# Fitting a nanobody to a DUF2958 surface

How do you cover a greasy patch of protein without stranding the charges beside it? That is the problem posed by our target, a DUF2958 domain-containing protein from Sphingomonadales. Its site mixes aromatic and aliphatic side chains with acidic ones, and any polar group that a binder takes away from water needs something in return.

The target sequence is: MMNIRREVEARLKGFPLYSQEKLADPIVHCKLFHAYGSATWYLTEFDGQDIAFGYVTGMVADEWGYVAISELEALRIAKTIPRIECDVHFRPIIFSKLRIQEGF

Our starting nanobody is: QVQLVESGGGLVQPGGSLRLSCAASGSNFKYRAMGWYRQAPGKQRELVAHIITERSIKYADSVKGRFTISRDNAKNTVYLQMNSLKPEDTAVYYCNERRFPGGPSLLNPNEPSESWGQGTQVTVSS

The predicted pose of the binder on its target:
């Protein structure tokens, strides 16, 4: 069973909240996705405890926003199967190239 | 519906201090980014301080070193400690909150994503 918290911690180490806010083209380090839906989180920053920042697609609107990792971890099917998974093959990429790669 | 109530404003001499408080109603306060903004007469509202967590805080350059933002999630309250006040700090100070728009809570669109308080006047005058 994949642990998104450990992946987020590892992939976003050294990139605290606000750390990329002045960059026109921030680096995306982590991709989380809803395994049973369309929501996807392209994360650039993490506070080391619970709050990440990134670009969210596949929900009401595509937009930059904050997300609590604990909130994502709580999304379960049958109380055991996580709805949100980390793309373990995702490699760091600047946001402008990510848009082309993912088609959003 | 979330309501924000500011308090602690008033008249103070240059070099003085004030502590503003903003009490938020509702649930899930820890999932809301909080900020203090100010607006002087004839000027646009500007960010003063922003807090996401106690370790993720941002200040306007004009207040760095003088103002401190903090939050108490158990009391649903955010504070602004203002020291070494100057006449140019004179403004109406507004509390702002935004729920985390990138999280699953956006799947409930009936709740507003941003809320403002009514403001509290701070006047710094000799």
């Amino acid at each position: 069973m994949m642990n998104i918290r450990r992946e987020v911690e590892a992939r976003l180490k050294g990139f605290p909240l606000y750390s990329q806010e002045k960059l026109a083209d921030p680096i995306v380090h982590c991709k989380l996705f809803h395994a049973y839906g369309s929501a996807t989180w392209y994360l650039t920053e993490f506070d080391g405890q619970d709050i990440a920042f990134g670009y969210v697609t596949g929900m009401v609107a595509d937009e930059w926003g904050y997300v609590a990792i604990s909130e994502l971890e709580a999304l379960r099917i049958a109380k055991t199967i996580p709805r949100i998974e980390c793309d373990v093959h995702f490699r760091p990429i600047i946001f402008s190239k990510l848009r082309i790669q993912e088609g959003f | 519906q979330v309501q924000l109530v500011e308090s602690g404003g008033g008249l103070v001499q240059p070099g003085g201090s004030l502590r503003l408080s903003c009490a938020a109603s509702g649930s899930n306060f820890k999932y809301r980014a909080m900020g203090w903004y100010r607006q002087a007469p004839g000027k646009q509202r500007e960010l003063v301080a922003h807090i996401i967590t106690e370790r993720s805080i941002k200040y306007a350059d004009s207040v760095k070193g003088r103002f401190t933002i903090s939050r108490d999630n158990a009391k649903n309250t955010v504070y602004l400690q203002m020291n070494s006040l100057k006449p140019e700090d004179t403004a109406v100070y507004y509390c702002n909150e935004r729920r985390f728009p990138g999280g699953p809570s956006l799947l409930n669109p009936n709740e507003p994503s941003e809320s403002w308080g009514q403001g509290t006047q701070v006047t710094v005058s000799s």

Every structure and binding effect here is predicted by computer, and none is measured at the bench. Residues are numbered sequentially along each chain, with no antibody numbering scheme. Each step makes a mutation in the best design so far, which I call the reference.

## Across CDR2 and CDR3

We begin in the binder's CDR2 with I52D, which is predicted to behave as a poorer binder than the starting design. I52 rests against target L17, Y18 and Y66, while the aspartate variant cannot be placed with confidence. The likely cost is putting a charge among nonpolar groups and aromatic rings.

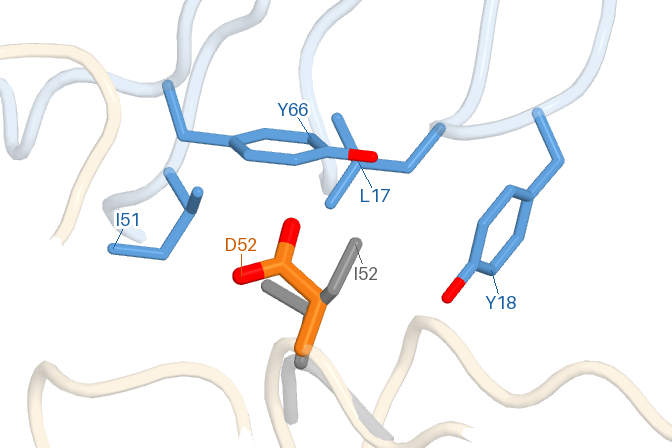
I52D laid onto the reference pose, with the old side chain in gray, the new one in orange, and target L17, Y18, I51 and Y66 in blue. These views use one predicted model apiece and draw its polar contacts as dashes; the text counts only contacts that most of the models share.

The R55Q variant's predicted binding parallels the reference. Arginine hydrogen-bonds to target Q49, whereas glutamine only grazes it. Elsewhere, binder P109 gains contact with target V60 and binder S56 loses contact with target L17. The hydrogen bond seems dispensable, but a tie leaves the reference unchanged.

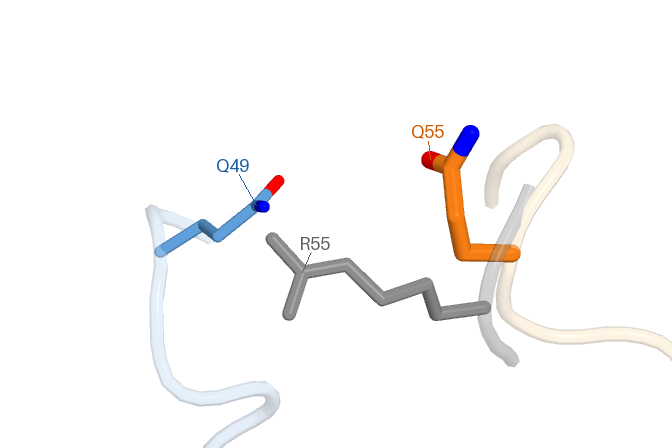
R55Q beside target Q49.

In the presence of G103A, in CDR3, modelled binding appears diminished. G103 only brushes target Y66, V67 and E71, yet with alanine no reliable pose emerges. Perhaps there is little room for a side chain, or the loop needs a backbone shape that glycine adopts most easily.

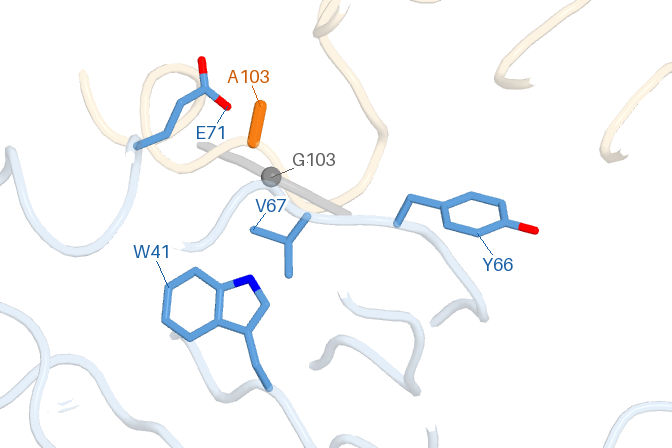
G103A with target W41, Y66, V67 and E71.

The computed interface after L106E is plausibly less stable. This CDR3 leucine lies against target M59, and with glutamate the binder's placement becomes uncertain. Methionine offers a carboxylate little to replace the water it would shed, which may explain the loss.

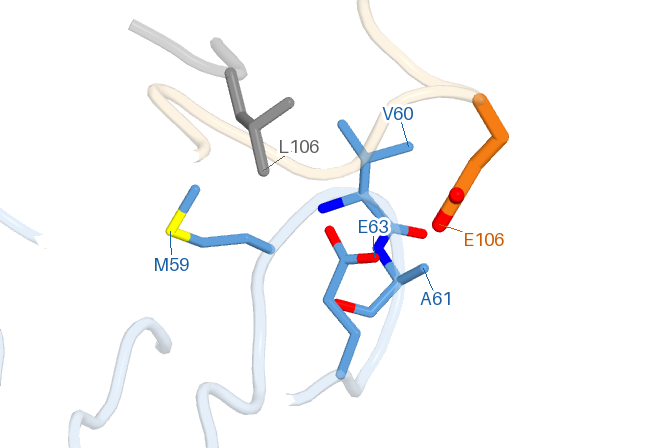
L106E laid onto the reference pose, near target M59, V60, A61 and E63.

Variant G103R is predicted to behave as a compromised binder. Glycine's glancing contacts with target Y66, V67 and E71 give way to a complex that cannot be modelled confidently. Since both a methyl group and a long cation do worse, I infer that having no side chain is what matters.

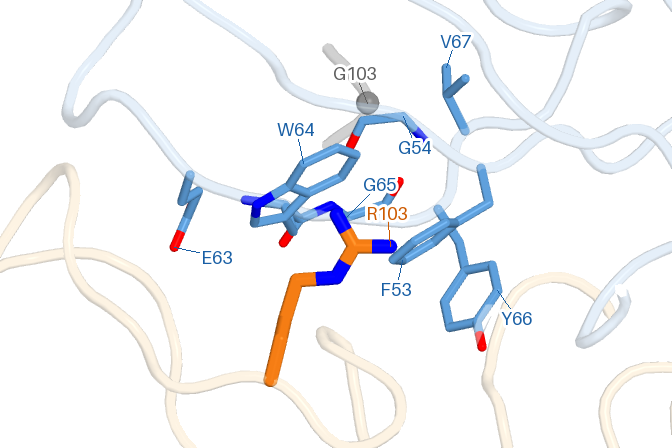
G103R laid onto the reference pose, with target residues including E63, W64, Y66 and V67.

With F100V, computed binding underperforms the reference. This CDR3 ring sits across target strand residues I51, Y66 and V67, and the valine variant finds no convincing pose. Valine is hydrophobic too, but probably too short to cover the same patch.

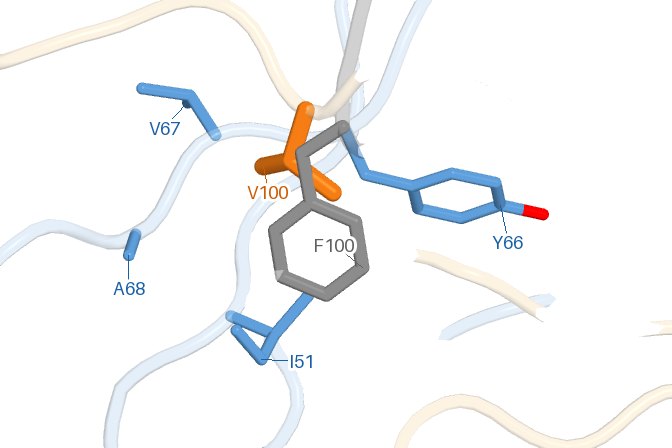
F100V with target I51, Y66, V67 and A68.

In the presence of E111G, predicted binding appears unaffected. Neither residue keeps steady contact with the target from this part of CDR3. Binder S113 gains a hydrogen bond to target E63, while binder S56 slips off target L17. The glutamate side chain seems to contribute little.

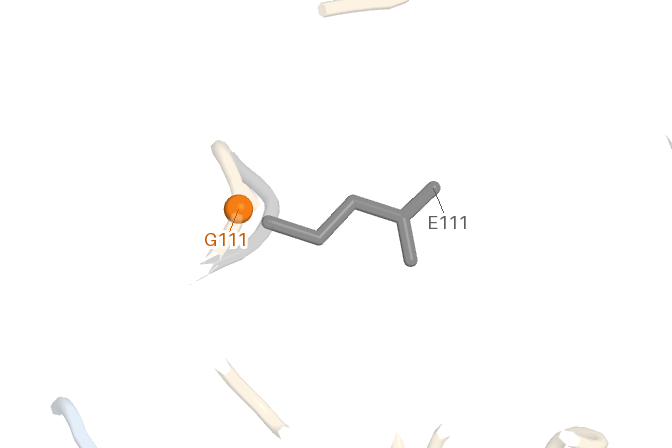
E111G, with the old binder laid onto the new pose and no target residue near enough to draw.

After F100P, the modelled interface is plausibly less stable. Again we remove the ring from target I51, Y66 and V67, and again the pose is uncertain. Proline also constrains the backbone, but lost aromatic surface would explain both mutations here. The starting design is still our reference.

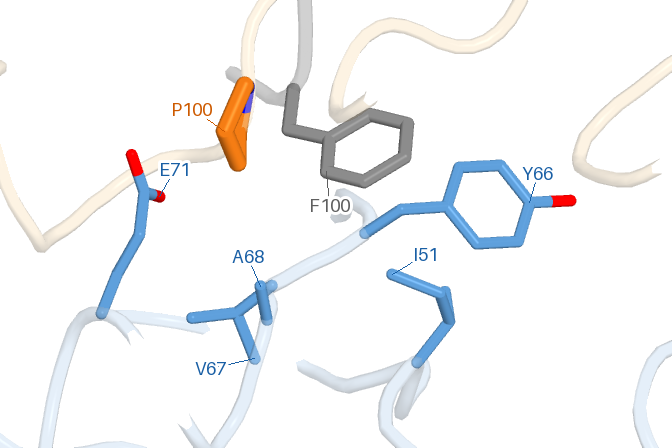
F100P with target I51, Y66, V67, A68 and E71.

## CDR2 against target L17 and Y18

Variant I52V is predicted to behave as an improved binder, and it becomes the reference. Valine keeps target L17 and Y66 and trades target Y18 for target I51. In CDR3, binder P101 gains a backbone hydrogen bond to target W41, and binder P109 meets target V60. Removing a single carbon may let both loops settle more comfortably while the contact stays nonpolar.

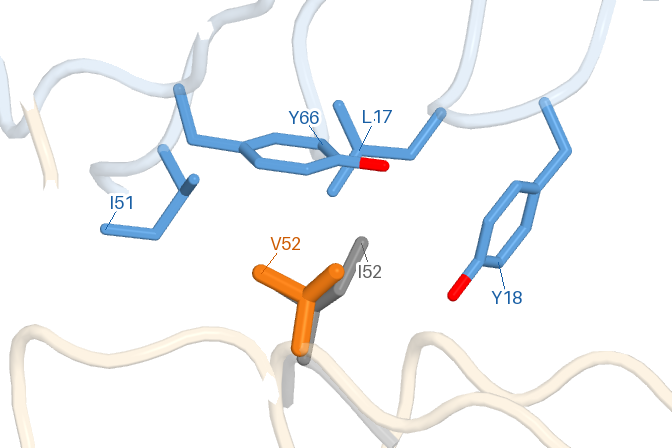
I52V among target L17, Y18, I51 and Y66.

The S56M variant's predicted binding falls below this new reference. Serine touches target L17 and makes a backbone hydrogen bond with target Y18. Methionine lies against target F53 and W64 instead, and the whole pose shifts. Binder Y31 and R55 find new partners, but binder H50 loses its hydrogen bond to target Y18, and binder A33 leaves target Y66. The longer side chain may not fit the original arrangement.

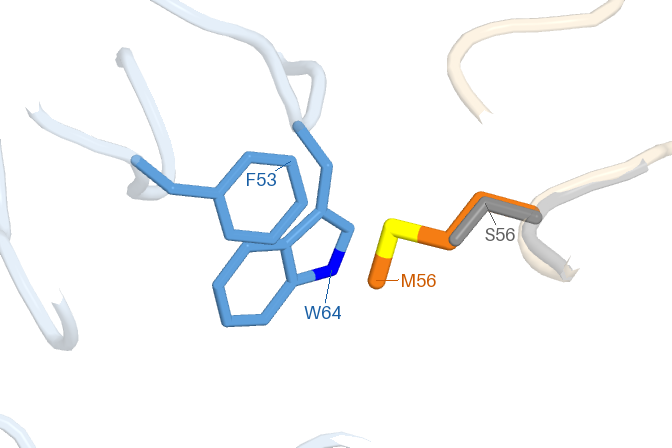
S56M near target F53 and W64, with the old binder laid onto the new pose.

In the presence of V52L, computed binding appears greatly diminished. Valine nestles among target L17, I51 and Y66, whereas leucine yields no trustworthy pose. Leucine and the original isoleucine have the same formula, so shape probably matters here: this spot seems to suit a compact hydrophobe that branches close to the backbone.

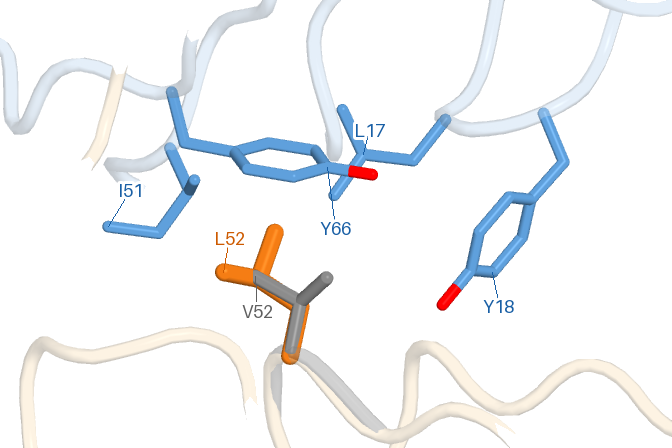
V52L laid onto the reference pose, among target L17, Y18, I51 and Y66.

The predicted interface after S56T is plausibly less stable. Threonine touches target L17 and Y18, but the backbone hydrogen bond to Y18 is gone. So are the links from binder P101 to target W41 and from binder P109 to target V60. Together with methionine, this suggests that even modest extra bulk here disturbs the binder's seating.

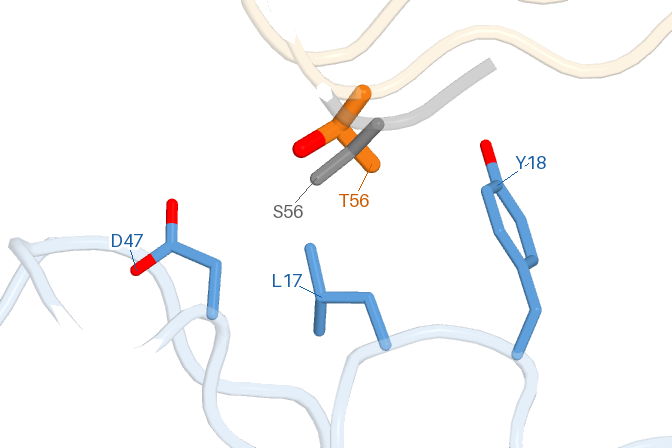
S56T with target L17, Y18 and D47.

## Around the hydrophobic patch

Variant S105L, in CDR3, is predicted to behave much like the reference. Serine hardly reaches target M59, while leucine settles against target L75. Binder P104 also meets L75, and binder L107 meets M59. However, binder L106 leaves target W41 and M59, and binder P101 loses its bond to W41. Gains and losses seem to cancel, and serine stays.

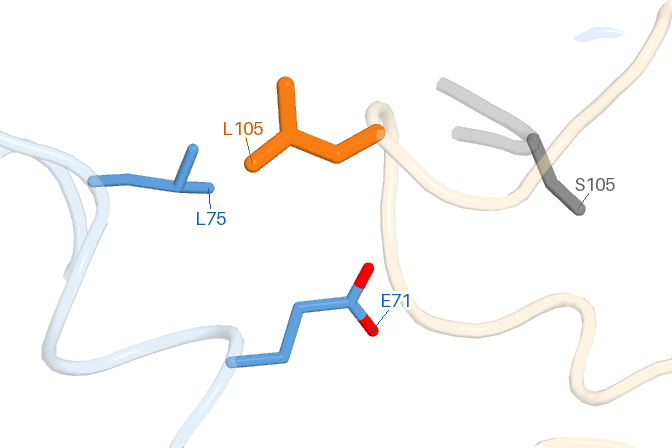
S105L near target E71 and L75, with the old binder laid onto the new pose.

Back in CDR2, the R55G variant's modelled binding falls far short of the reference. Arginine both leans on target Q49 and hydrogen-bonds to it, and with glycine the placement is unresolved. Glutamine is tolerated in the starting design, so lost charge alone is an unlikely explanation. Glycine may loosen the loop or remove too much side chain.

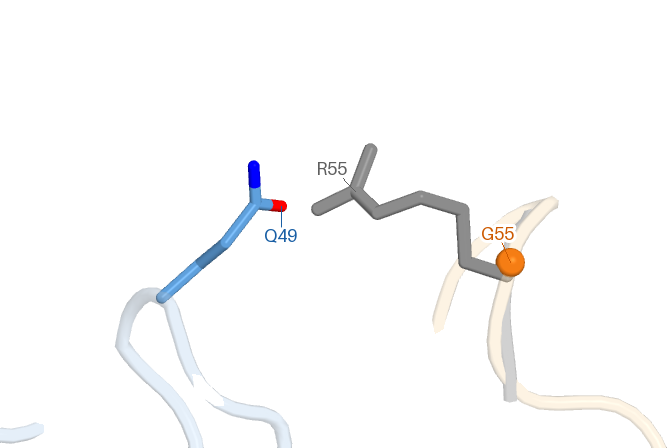
R55G laid onto the reference pose, beside target Q49.

With P104A present, predicted binding appears unchanged. Proline skims target helix residue E71, while alanine makes a backbone hydrogen bond to it, possibly using the amide hydrogen that proline lacks. Binder P109 loses target V60, which may offset the gain. We keep proline.

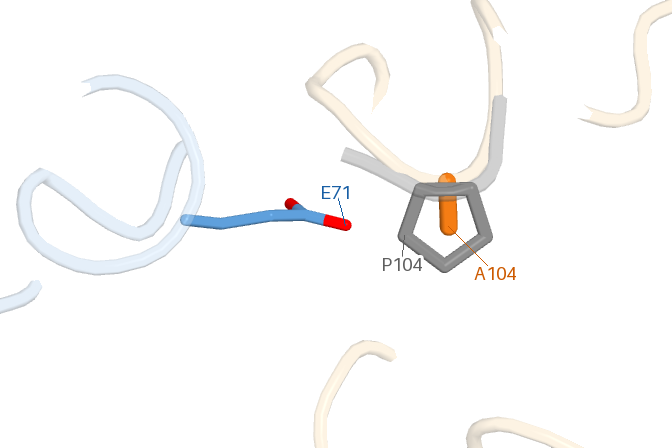
P104A beside target E71.

The computed interface after K58T is plausibly far less stable. This CDR2 lysine lies along target Y18 and E21 and forms a salt bridge with the glutamate. With threonine, no dependable pose appears. A short, neutral side chain presumably supplies neither the reach nor the charge.

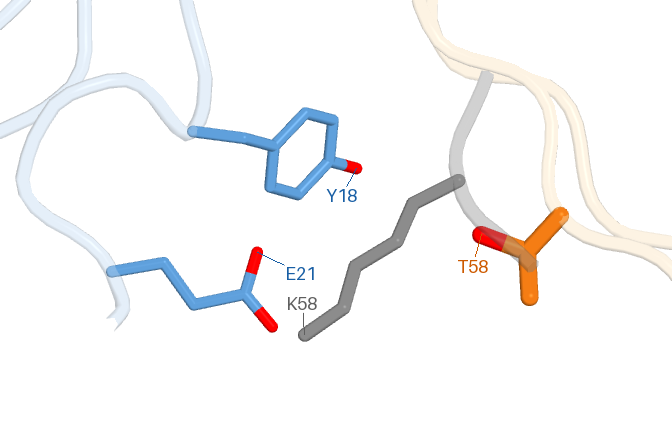
K58T with target Y18 and E21.

Variant I51T, at the binder's own I51, is predicted to be equivalent to the reference. Both side chains scarcely meet target Y18. Binder T53, P101 and P104 gain contact with target I51, E63 and E71, respectively, while binder S56 loses target L17 and binder P101 loses its bond to target W41. The reshuffle brings no clear benefit and is not carried forward.

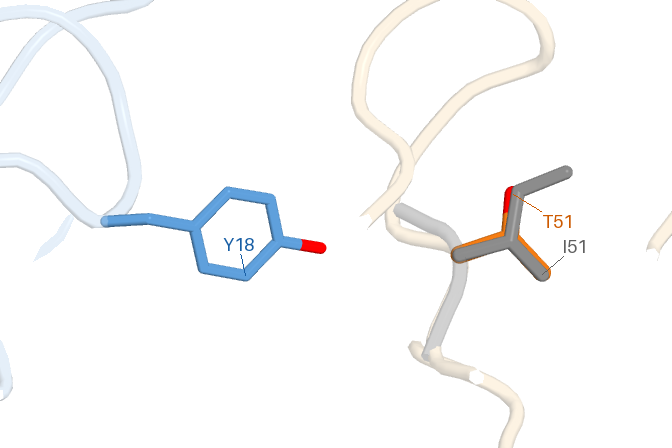
Binder mutation I51T beside target Y18.

## CDR3 near target M59

The P101K variant's predicted binding far outperforms the reference, and we carry it forward. Proline contacts target V56 and G65, with a backbone hydrogen bond to target W41. Lysine keeps all of that, extends along target M59 and E63, and forms a salt bridge with E63. It also makes a backbone-to-backbone hydrogen bond with target Y66. Charge, added packing and a freed backbone amide may all help, and this step cannot separate them.

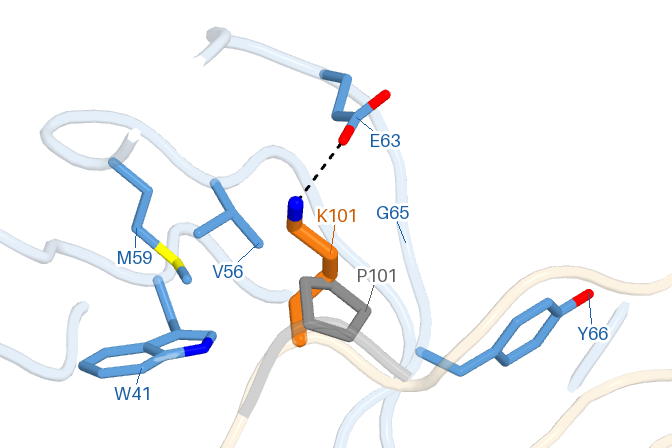
P101K with target W41, V56, M59, E63, G65 and Y66.

In the presence of S105A, modelled binding appears unaffected. Alanine, like serine, makes only faint contact with target M59. Binder K101 loses its packing against M59 and binder L106 loses target L75, with no evident cost. As with leucine, the position looks permissive, and the reference stands.

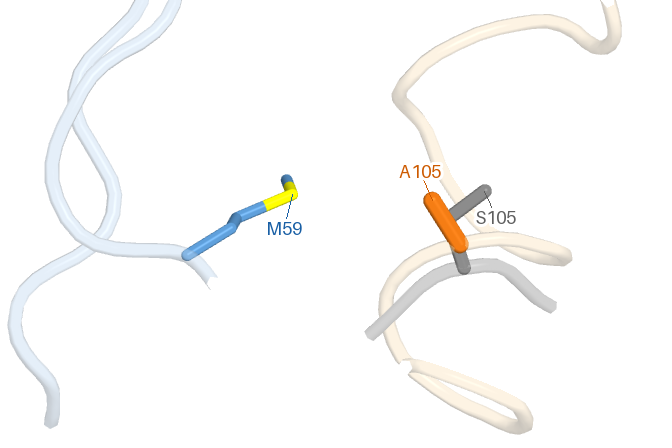
S105A beside target M59.

## The whole interface

The best design carries I52V and P101K. It is predicted to bind far better than the start, and its interface is modelled with confidence.

Its sequence is: QVQLVESGGGLVQPGGSLRLSCAASGSNFKYRAMGWYRQAPGKQRELVAHIVTERSIKYADSVKGRFTISRDNAKNTVYLQMNSLKPEDTAVYYCNERRFKGGPSLLNPNEPSESWGQGTQVTVSS

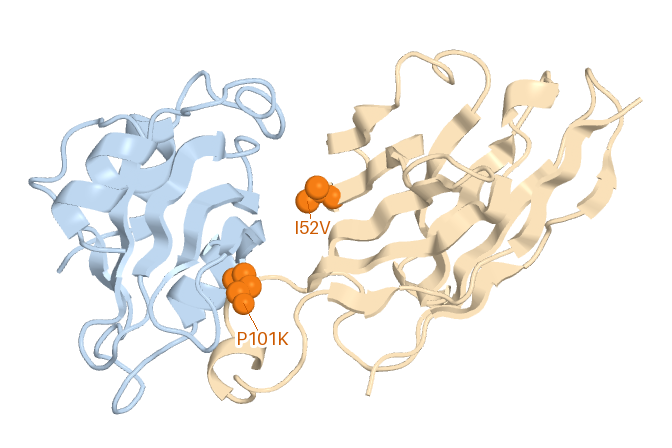
The whole final complex, with the target in pale blue, the binder in pale orange and the side chains that differ from the start as orange spheres.

So what does this target want from a binder? Over target I51 and Y66, the predictions favor hydrophobes of particular shapes: a compact valine at binder position 52 and a broad aromatic ring at 100. A leucine at binder position 106 covers target W41, M59 and L75. Next to these, they favor long cations that can pack as well as pair, with binder K58 reaching target E21 and binder K101 reaching target E63.

In the final model, binder R98 and S113 also engage target E63, binder H50 and A33 lie against target Y66, and binder Y31 meets target A68 and E71. No step varies those positions, so their preferences remain open.

The predictions also favor keeping the binder small where room seems limited, with serine at 56 and glycine at 103. Binder positions 51, 104, 105 and 111 tolerate the mutations tried, without gain. The changes to avoid are acids at 52 or 106, leucine at 52, extra bulk at 56 or 103, glycine at 55, and the loss of either the ring at 100 or the lysine at 58.